# A Minibinder at the Surface of a Ribonuclease P Protein

The target was the ribonuclease P protein component from Alistipes.

Target sequence: MTDRSLPRQERLRSFGAIRRLFESGESGFVYPLRYVWIAEADEIPSVEVLFSVPKKFQKRANKRNLQRRRMKEAYRLNKEIFDREGNPVALDLALIYSSKELTPYRVIEHAVQKIMEQIMARL

Starting binder sequence: QKKKSRSELIREIRELMRELFSLDDDDDDDEFIVVLLAARQLGSAEGRRMMREVLSEYERKRARAQ

Co-folded model of the target and the binder:
């Protein structure tokens, strides 16, 4: 049975890692998501992801939780895109919901897939 | 779509920082991230100083919460 959970090891939580990500990472935008990422060569591959839905874009908590869950699901179902690596890397990624519109799941999933492909093309 | 001026960005970041620093609980990672994103968008030494300030304050709050 395939494990499609999003374990805690894949969640970006270190303040040092977040600082480095935002100070030195690369960013982009695929509606409705903005993203920031950084990768370094590492003998132990890793992917850590941060999911954010700020109040600036969605004022009601239930809508923020809905879109956050959708972003997590889209990543979880597509995370094998990051597994196609000849050289190991440590990848840190922030996905930030950046629209005042409440977009449906399929729009979010398309954006996540496109973001992951753009990152892989740059590795 | 209108591009925000530098002074508008600074004002927005300062307001977000004020809200973040007034929070008492530990579940506002999203607001922390939006401040970091905004400070990055500002760029320059000012943005870096703001990011350091936000990170230091949040780390301090977490240390107090045990």
């Amino acid at each position: 049975m395939t494990d499609r959970s999003l374990p805690r090891q894949e969640r970006l939580r270190s303040f040092g890692a977040i600082r480095r990500l935002f100070e030195s990472g690369e960013s982009g935008f695929v509606y409705p998501l903005r993203y920031v990422w950084i990768a370094e060569a590492d003998e132990i591959p890793s992917v850590e992801v941060l999911f954010s839905v700020p109040k600036k874009f969605q004022k009601r908590a239930n809508k923020r939780n809905l879109q956050r869950r959708r972003m997590k699901e889209a990543y979880r179902l597509n995370k094998e895109i990051f597994d196609r690596e000849g050289n190991p890397v440590a990848l840190d990624l922030a996905l930030i919901y950046s629209s005042k519109e409440l977009t449906p799941y399929r729009v979010i999933e398309h954006a996540v897939q496109k973001i992951m492909e753009q990152i892989m093309a740059r590795l | 779509q209108k591009k925000k001026s530098r002074s508008e960005l600074i004002r927005e970041i300062r307001e977000l920082m004020r809200e973040l620093f007034s929070l008492d609980d530990d579940d506002d990672d999203d607001e922390f991230i939006v401040v970091l994103l905004a400070a990055r968008q500002l760029g320059s030494a000012e943005g870096r100083r703001m990011m350091r300030e936000v990170l230091s304050e949040y780390e301090r709050k977490r240390a107090r919460a045990q």

All structures and effects on binding described here were computed predictions, not measurements.

## The binder's second helix

The first candidate carried D30V. In the starting design, which served as the incumbent, binder Asp30 lay against target Ser52 and Val53, hydrogen-bonded to Ser52 through the main chain and to the backbone of Val53, and formed a salt bridge with Arg68. Predicted affinity fell, and the variant could not be placed reliably on the target. Valine has no carboxylate, so losing the pairing with Arg68 was a likely cause.

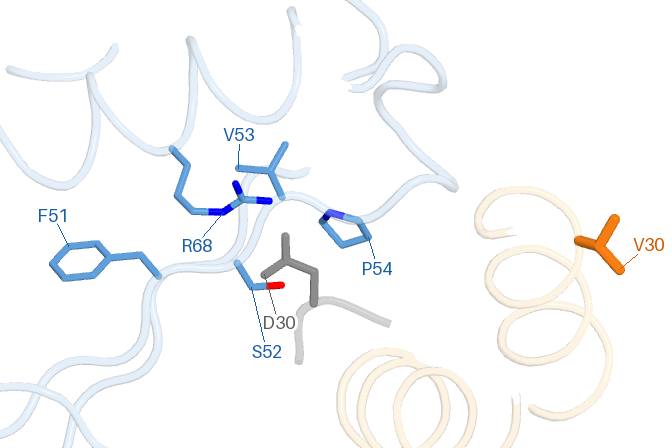
D30V overlaid on the incumbent's pose near target Ser52, Val53 and Arg68, with the old side chain gray, the new one orange and target residues blue. The close-ups each come from a single predicted structure, whose polar contacts are dashed; only those that persist from model to model count as bonds in the text.

Binder Leu36, which rested on target Phe22, was changed next by L36E. This candidate was expected to be a weaker binder, and its position on the target was uncertain. A carboxylate is costly to strip of water, and a phenyl ring probably offered little in return.

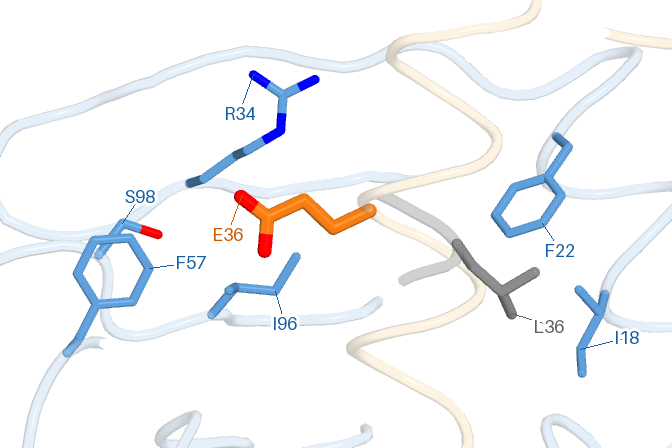
L36E with target Ile18, Phe22 and Ile96.

The mutation R40E reversed the charge of binder Arg40, which touched target Phe22 and hydrogen-bonded to the backbone of Phe22 and Gly25. It was predicted to weaken binding, and no dependable complex emerged. Glutamate is shorter than arginine and may have brought negative charge toward backbone carbonyls without supplying useful packing.

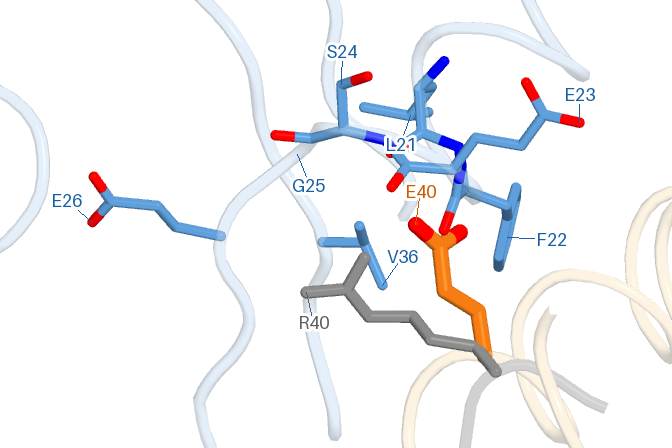
R40E superimposed on the incumbent's pose, beside target Phe22, Glu23, Gly25 and Glu26.

With R40I, the same arginine and its bonds to the target backbone gave way to a hydrophobic residue. Predicted affinity dropped, leaving the binding mode unresolved. Isoleucine branches close to the main chain and perhaps lacked the reach to span the gap to target Phe22 and Gly25.

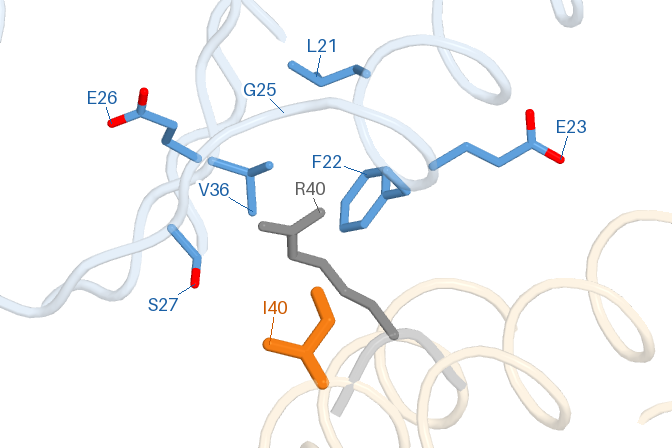
R40I among target Phe22, Gly25, Ser27 and Val36.

D30I returned to the binder aspartate that engaged target Ser52, Val53 and Arg68. The result was a weaker predicted binder with no well-defined docking. Isoleucine and valine had now behaved alike, suggesting that branched hydrocarbon could not stand in for the polar interactions of Asp30.

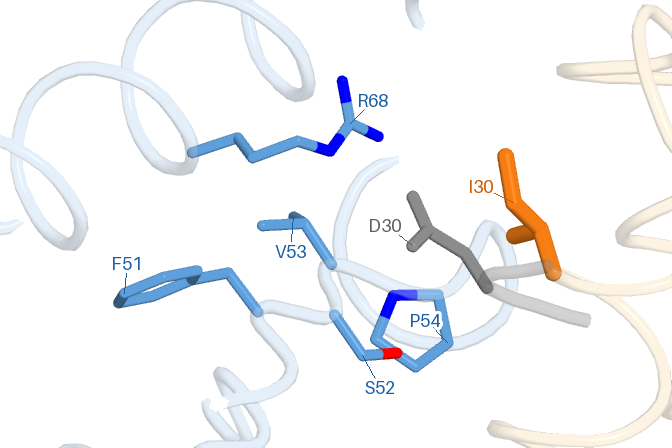
D30I laid onto the incumbent's pose, with target Ser52, Val53 and Arg68.

The neighboring binder residue, Glu31, lay against target Pro54 and Lys55 and hydrogen-bonded to the lysine's backbone. When E31V replaced it, computed affinity declined. The arrangement of the complex became uncertain, plausibly because a valine side chain could not supply that hydrogen bond.

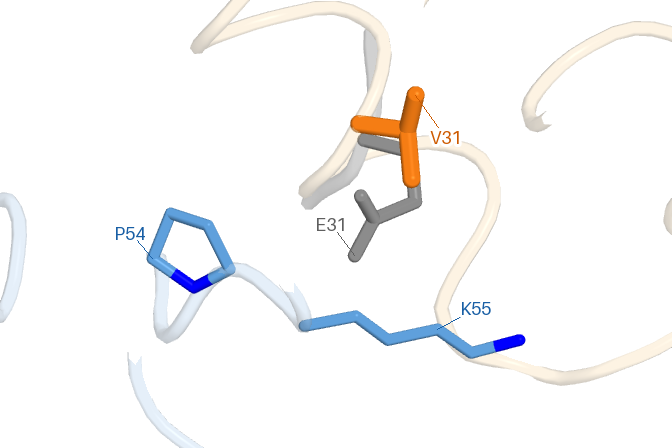
E31V beside target Pro54 and Lys55.

E31F put an aromatic ring where the glutamate had met target Pro54 and Lys55. This mutation, too, was predicted to weaken binding, and it yielded no trustworthy placement. Since both a small and a large nonpolar residue fared poorly, the missing polar group seemed a better explanation than size.

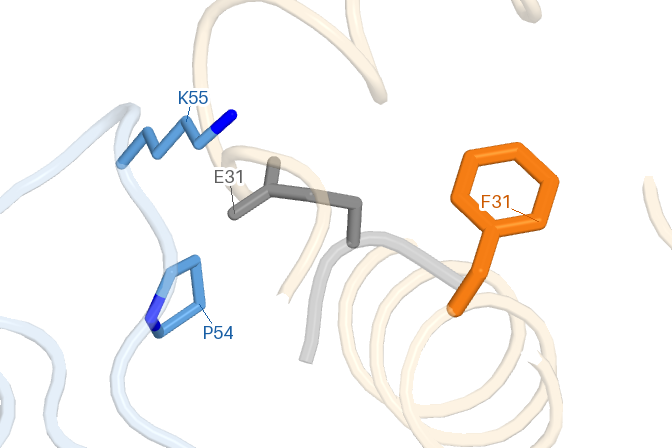
E31F overlaid on the incumbent's pose next to target Pro54 and Lys55.

The candidate bearing F32H altered binder Phe32, which had no persistent contact with the target. It was expected to bind more weakly, and its orientation could not be established. Interface contacts did not explain this, although the phenylalanine may have supported the binder's own fold. The starting design remained the incumbent.

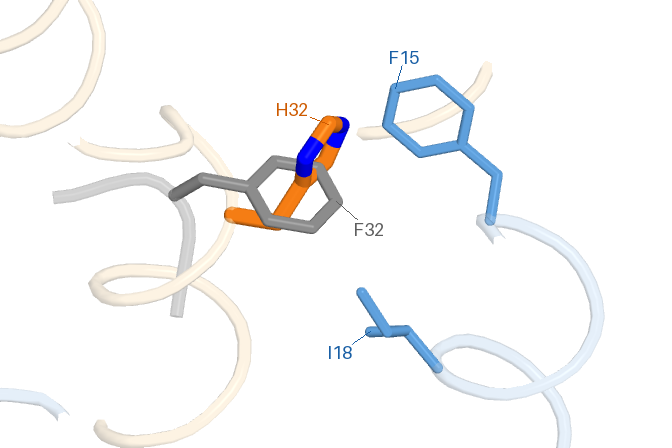
F32H superimposed on the incumbent's pose, with target Phe15 and Ile18.

## The surfaces around target Phe15 and Ile96

On the binder's third helix, E59K reversed the charge of Glu59, which leaned on target Phe15. Predicted affinity was essentially unchanged, and the mutation was not retained. Lys59 still lay against Phe15, while binder Arg40 gained a hydrogen bond to target Ser27. The contact with the ring probably depended on the methylene groups that glutamate and lysine share.

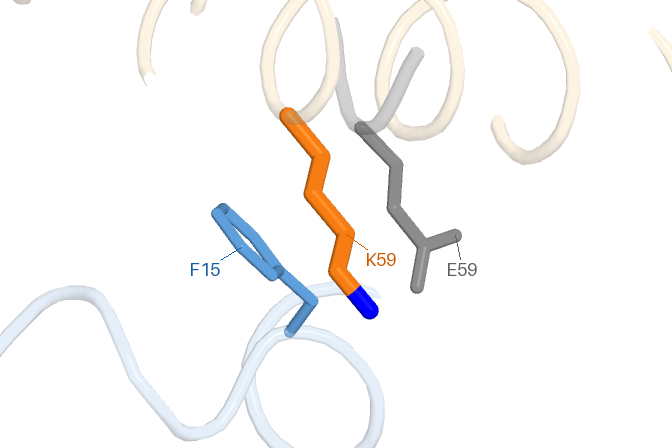
E59K beside target Phe15.

Back on the second helix, I33V shortened binder Ile33, which nestled among target Phe22, Leu50, Ser52 and Ile96. Modelled binding stayed about level, so the incumbent stood. Val33 no longer reached Leu50 but kept the other partners. Elsewhere, binder Met51 lost touch with target Glu23, and binder Arg62 with target Phe15. The remaining hydrophobic packing was apparently sufficient.

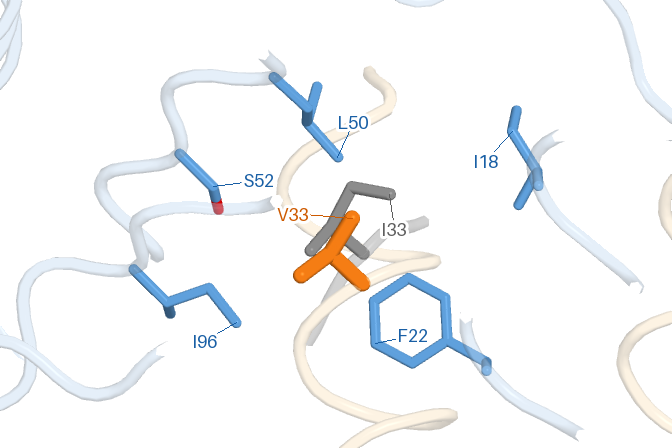
I33V with target Phe22, Leu50, Ser52 and Ile96.

One helical turn along, binder Leu37 contacted target Phe22, Arg34 and Ile96, and L37S substituted a small polar residue. Predicted affinity rose, and this candidate became the incumbent. Ser37 itself only grazed those residues, but binder Gln41 now settled against target Arg34, and binder Leu55 against target Phe15 and Glu23. Removing bulk may have let the helices seat more closely, with the benefit appearing away from the mutated site.

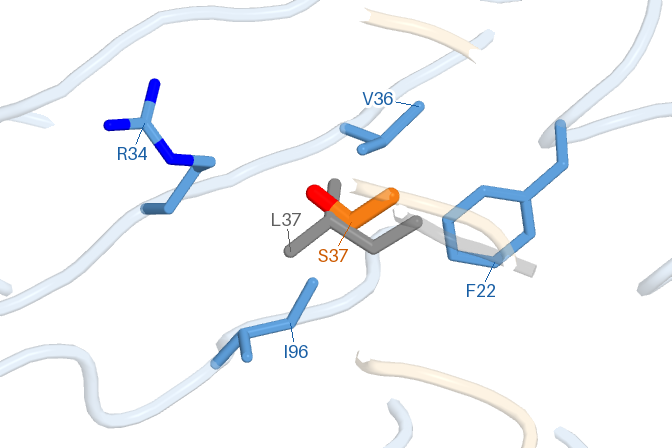
L37S facing target Phe22, Arg34, Val36 and Ile96.

## The target helix from Phe15 to Glu23

On the Ser37 background, M51W enlarged Met51, a residue of the binder's third helix that lay across target Phe22 and Glu23. The candidate was expected to be a far weaker binder, and no reliable bound structure was obtained. A rigid indole probably could not fit a space to which flexible methionine had adapted.

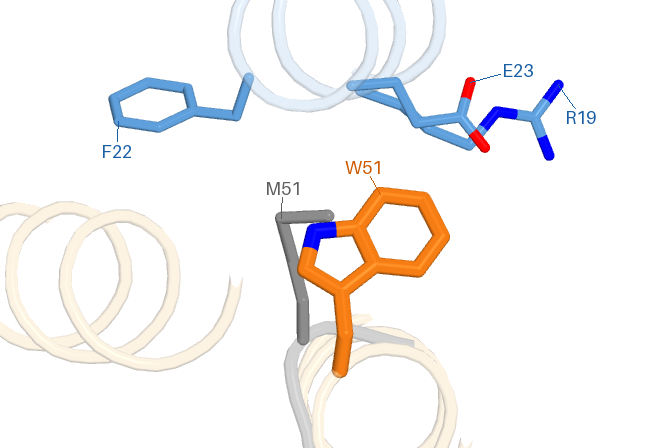
M51W near target Arg19, Phe22 and Glu23.

In the incumbent, binder Arg40 still hydrogen-bonded to the backbone of target Phe22 and Gly25. Exchanging it through R40V sent predicted affinity sharply down and left the docking in doubt. Like isoleucine, valine presumably gave up those bonds while being too short to establish other contacts.

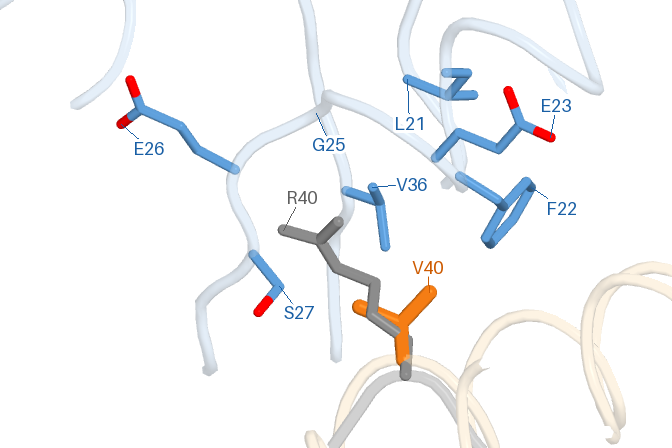
R40V with target Phe22, Gly25, Ser27 and Val36.

L55F introduced a ring at binder Leu55, which touched target Phe15, Arg19 and Glu23. The mutation was predicted to weaken binding. Phe55 kept Phe15 and Arg19 but traded Glu23 for Ile18, while binder Tyr58 lost its own contact with Ile18. A salt bridge gained between binder Glu12 and target Lys56 did not make up the difference. The ring may have displaced its neighbor more than it added useful surface.

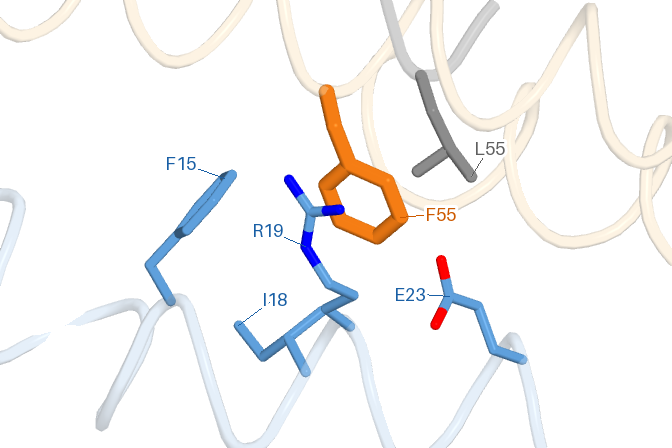
L55F among target Phe15, Ile18, Arg19 and Glu23.

R40A cut the binder's arginine back to a methyl group, removing the side chain that had reached the backbone of target Phe22 and Gly25. A large fall in predicted affinity followed, with no credible placement of the binder. Because alanine favors helices, the result pointed to lost reach, more than helix stability, as the problem at this position. The incumbent still carried L37S alone.

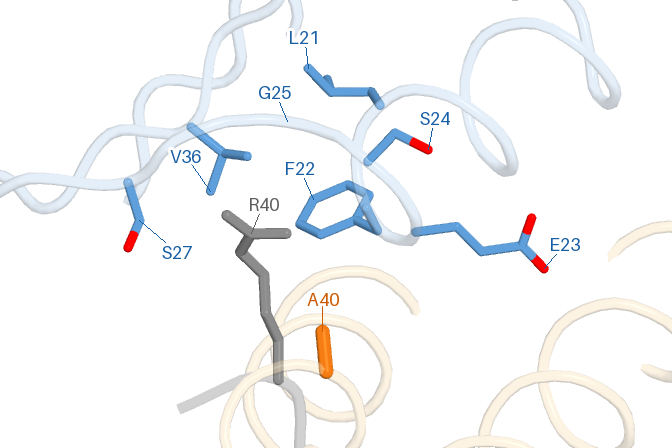
R40A near target Phe22, Gly25, Ser27 and Val36.

## The target loop from Pro54 to Phe57

Val34, on the binder's second helix, touched only target Pro54, and V34Y replaced it with a large aromatic residue. This candidate was expected to be a much stronger binder and took over as the incumbent, with L37S retained. Tyr34 preserved the proline contact and extended to target Lys56 and Phe57. Aromatic rings pack well against proline, other rings and the aliphatic stem of lysine, so broader coverage of the loop was the likely source of the gain.

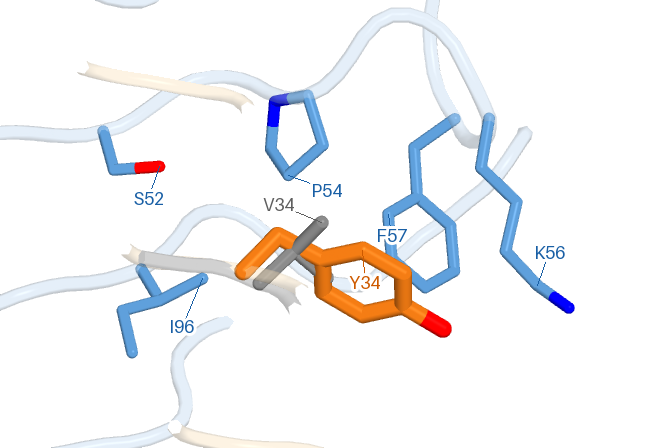
V34Y with target Pro54, Lys56 and Phe57.

## Target Phe22 and the adjoining turn

With Tyr34 and Ser37 in place, M51R put a charged residue where binder Met51 lay against target Phe22 and Glu23. Predicted affinity fell, and methionine was kept. Arg51 hydrogen-bonded to the backbone of Phe22 but lacked the earlier packing. Binder Asp25 gained a salt bridge with target Lys55 and binder Arg40 a hydrogen bond to target Ser27, whereas binder Gln41 lost its hydrogen bond to target Arg34. Together with the tryptophan result, this suggested that a snug nonpolar fit at position 51 mattered more than added polar bonds.

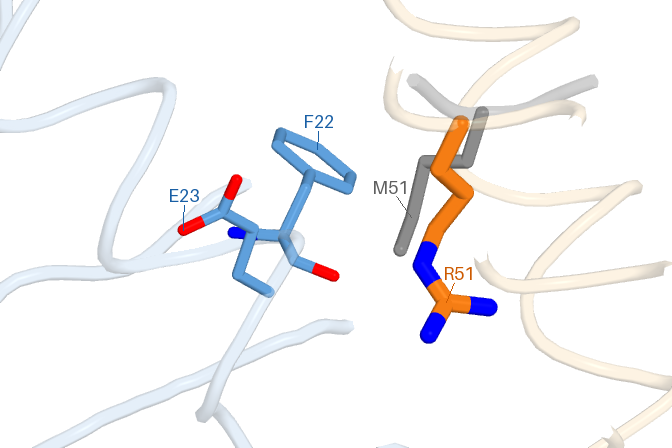
M51R beside target Phe22 and Glu23.

R40M replaced binder Arg40, which in this incumbent hydrogen-bonded to the backbone of target Phe22 and Gly25 and rested on Val36. The mutation was predicted to strengthen binding and was adopted. Met40 gave up the hydrogen bonds but lay against target Phe22, Gly25, Glu26, Ser27 and Val36. Methionine and arginine both offer a long, flexible stretch of nonpolar chain, which glutamate, isoleucine, valine and alanine could not match. Reach and packing therefore seemed more important than positive charge, although those other residues had been tested on earlier backgrounds.

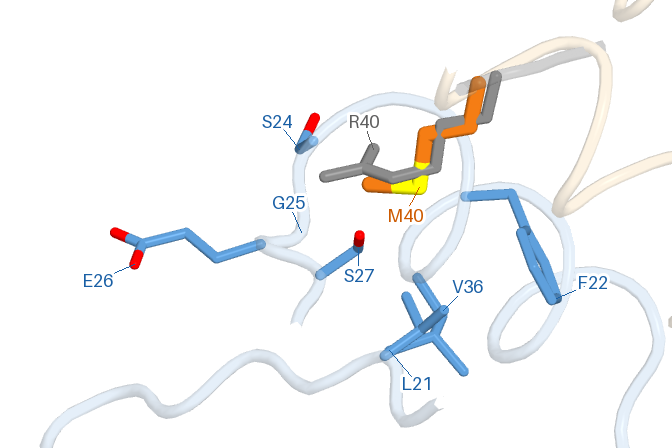
R40M among target Phe22, Gly25, Glu26, Ser27 and Val36.

## The interface as a whole

The best design combined V34Y, L37S and R40M. Its complex was modelled with confidence, and it was expected to bind far more strongly than the starting design.

Final binder sequence: QKKKSRSELIREIRELMRELFSLDDDDDDDEFIYVLSAAMQLGSAEGRRMMREVLSEYERKRARAQ

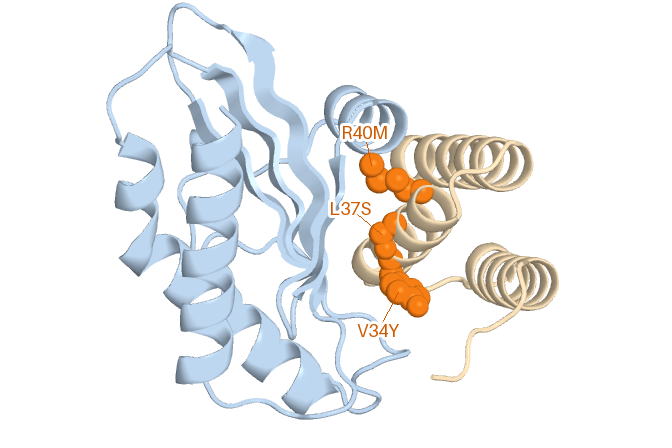
The final complex, with the target pale blue, the binder pale orange and the side chains changed by V34Y, L37S and R40M as orange spheres.

Along target Ser52 to Phe57, the predictions favored polar anchors beside an aromatic contact. Binder Asp30 engaged target Ser52, Val53 and Arg68, binder Glu31 held the backbone of target Lys55, and a tyrosine at binder position 34 covered the loop.

Around target Phe22, they favored well-fitted nonpolar side chains on the binder: isoleucine or valine at 33, leucine at 36, and long, flexible methionines at 40 and 51, with a small serine preferred to leucine at 37. Near target Phe15, leucine suited binder position 55, while position 59 accepted either glutamate or lysine.

The choices to avoid, by the same predictions, were nonpolar replacements for the acids at binder positions 30 and 31, histidine at 32, negative charge at 36 or 40, and short or β-branched residues at 40. Tryptophan or arginine at 51 and phenylalanine at 55 were also disfavored, so an added ring paid off only at position 34, where it reached new target surface while keeping the contact already there.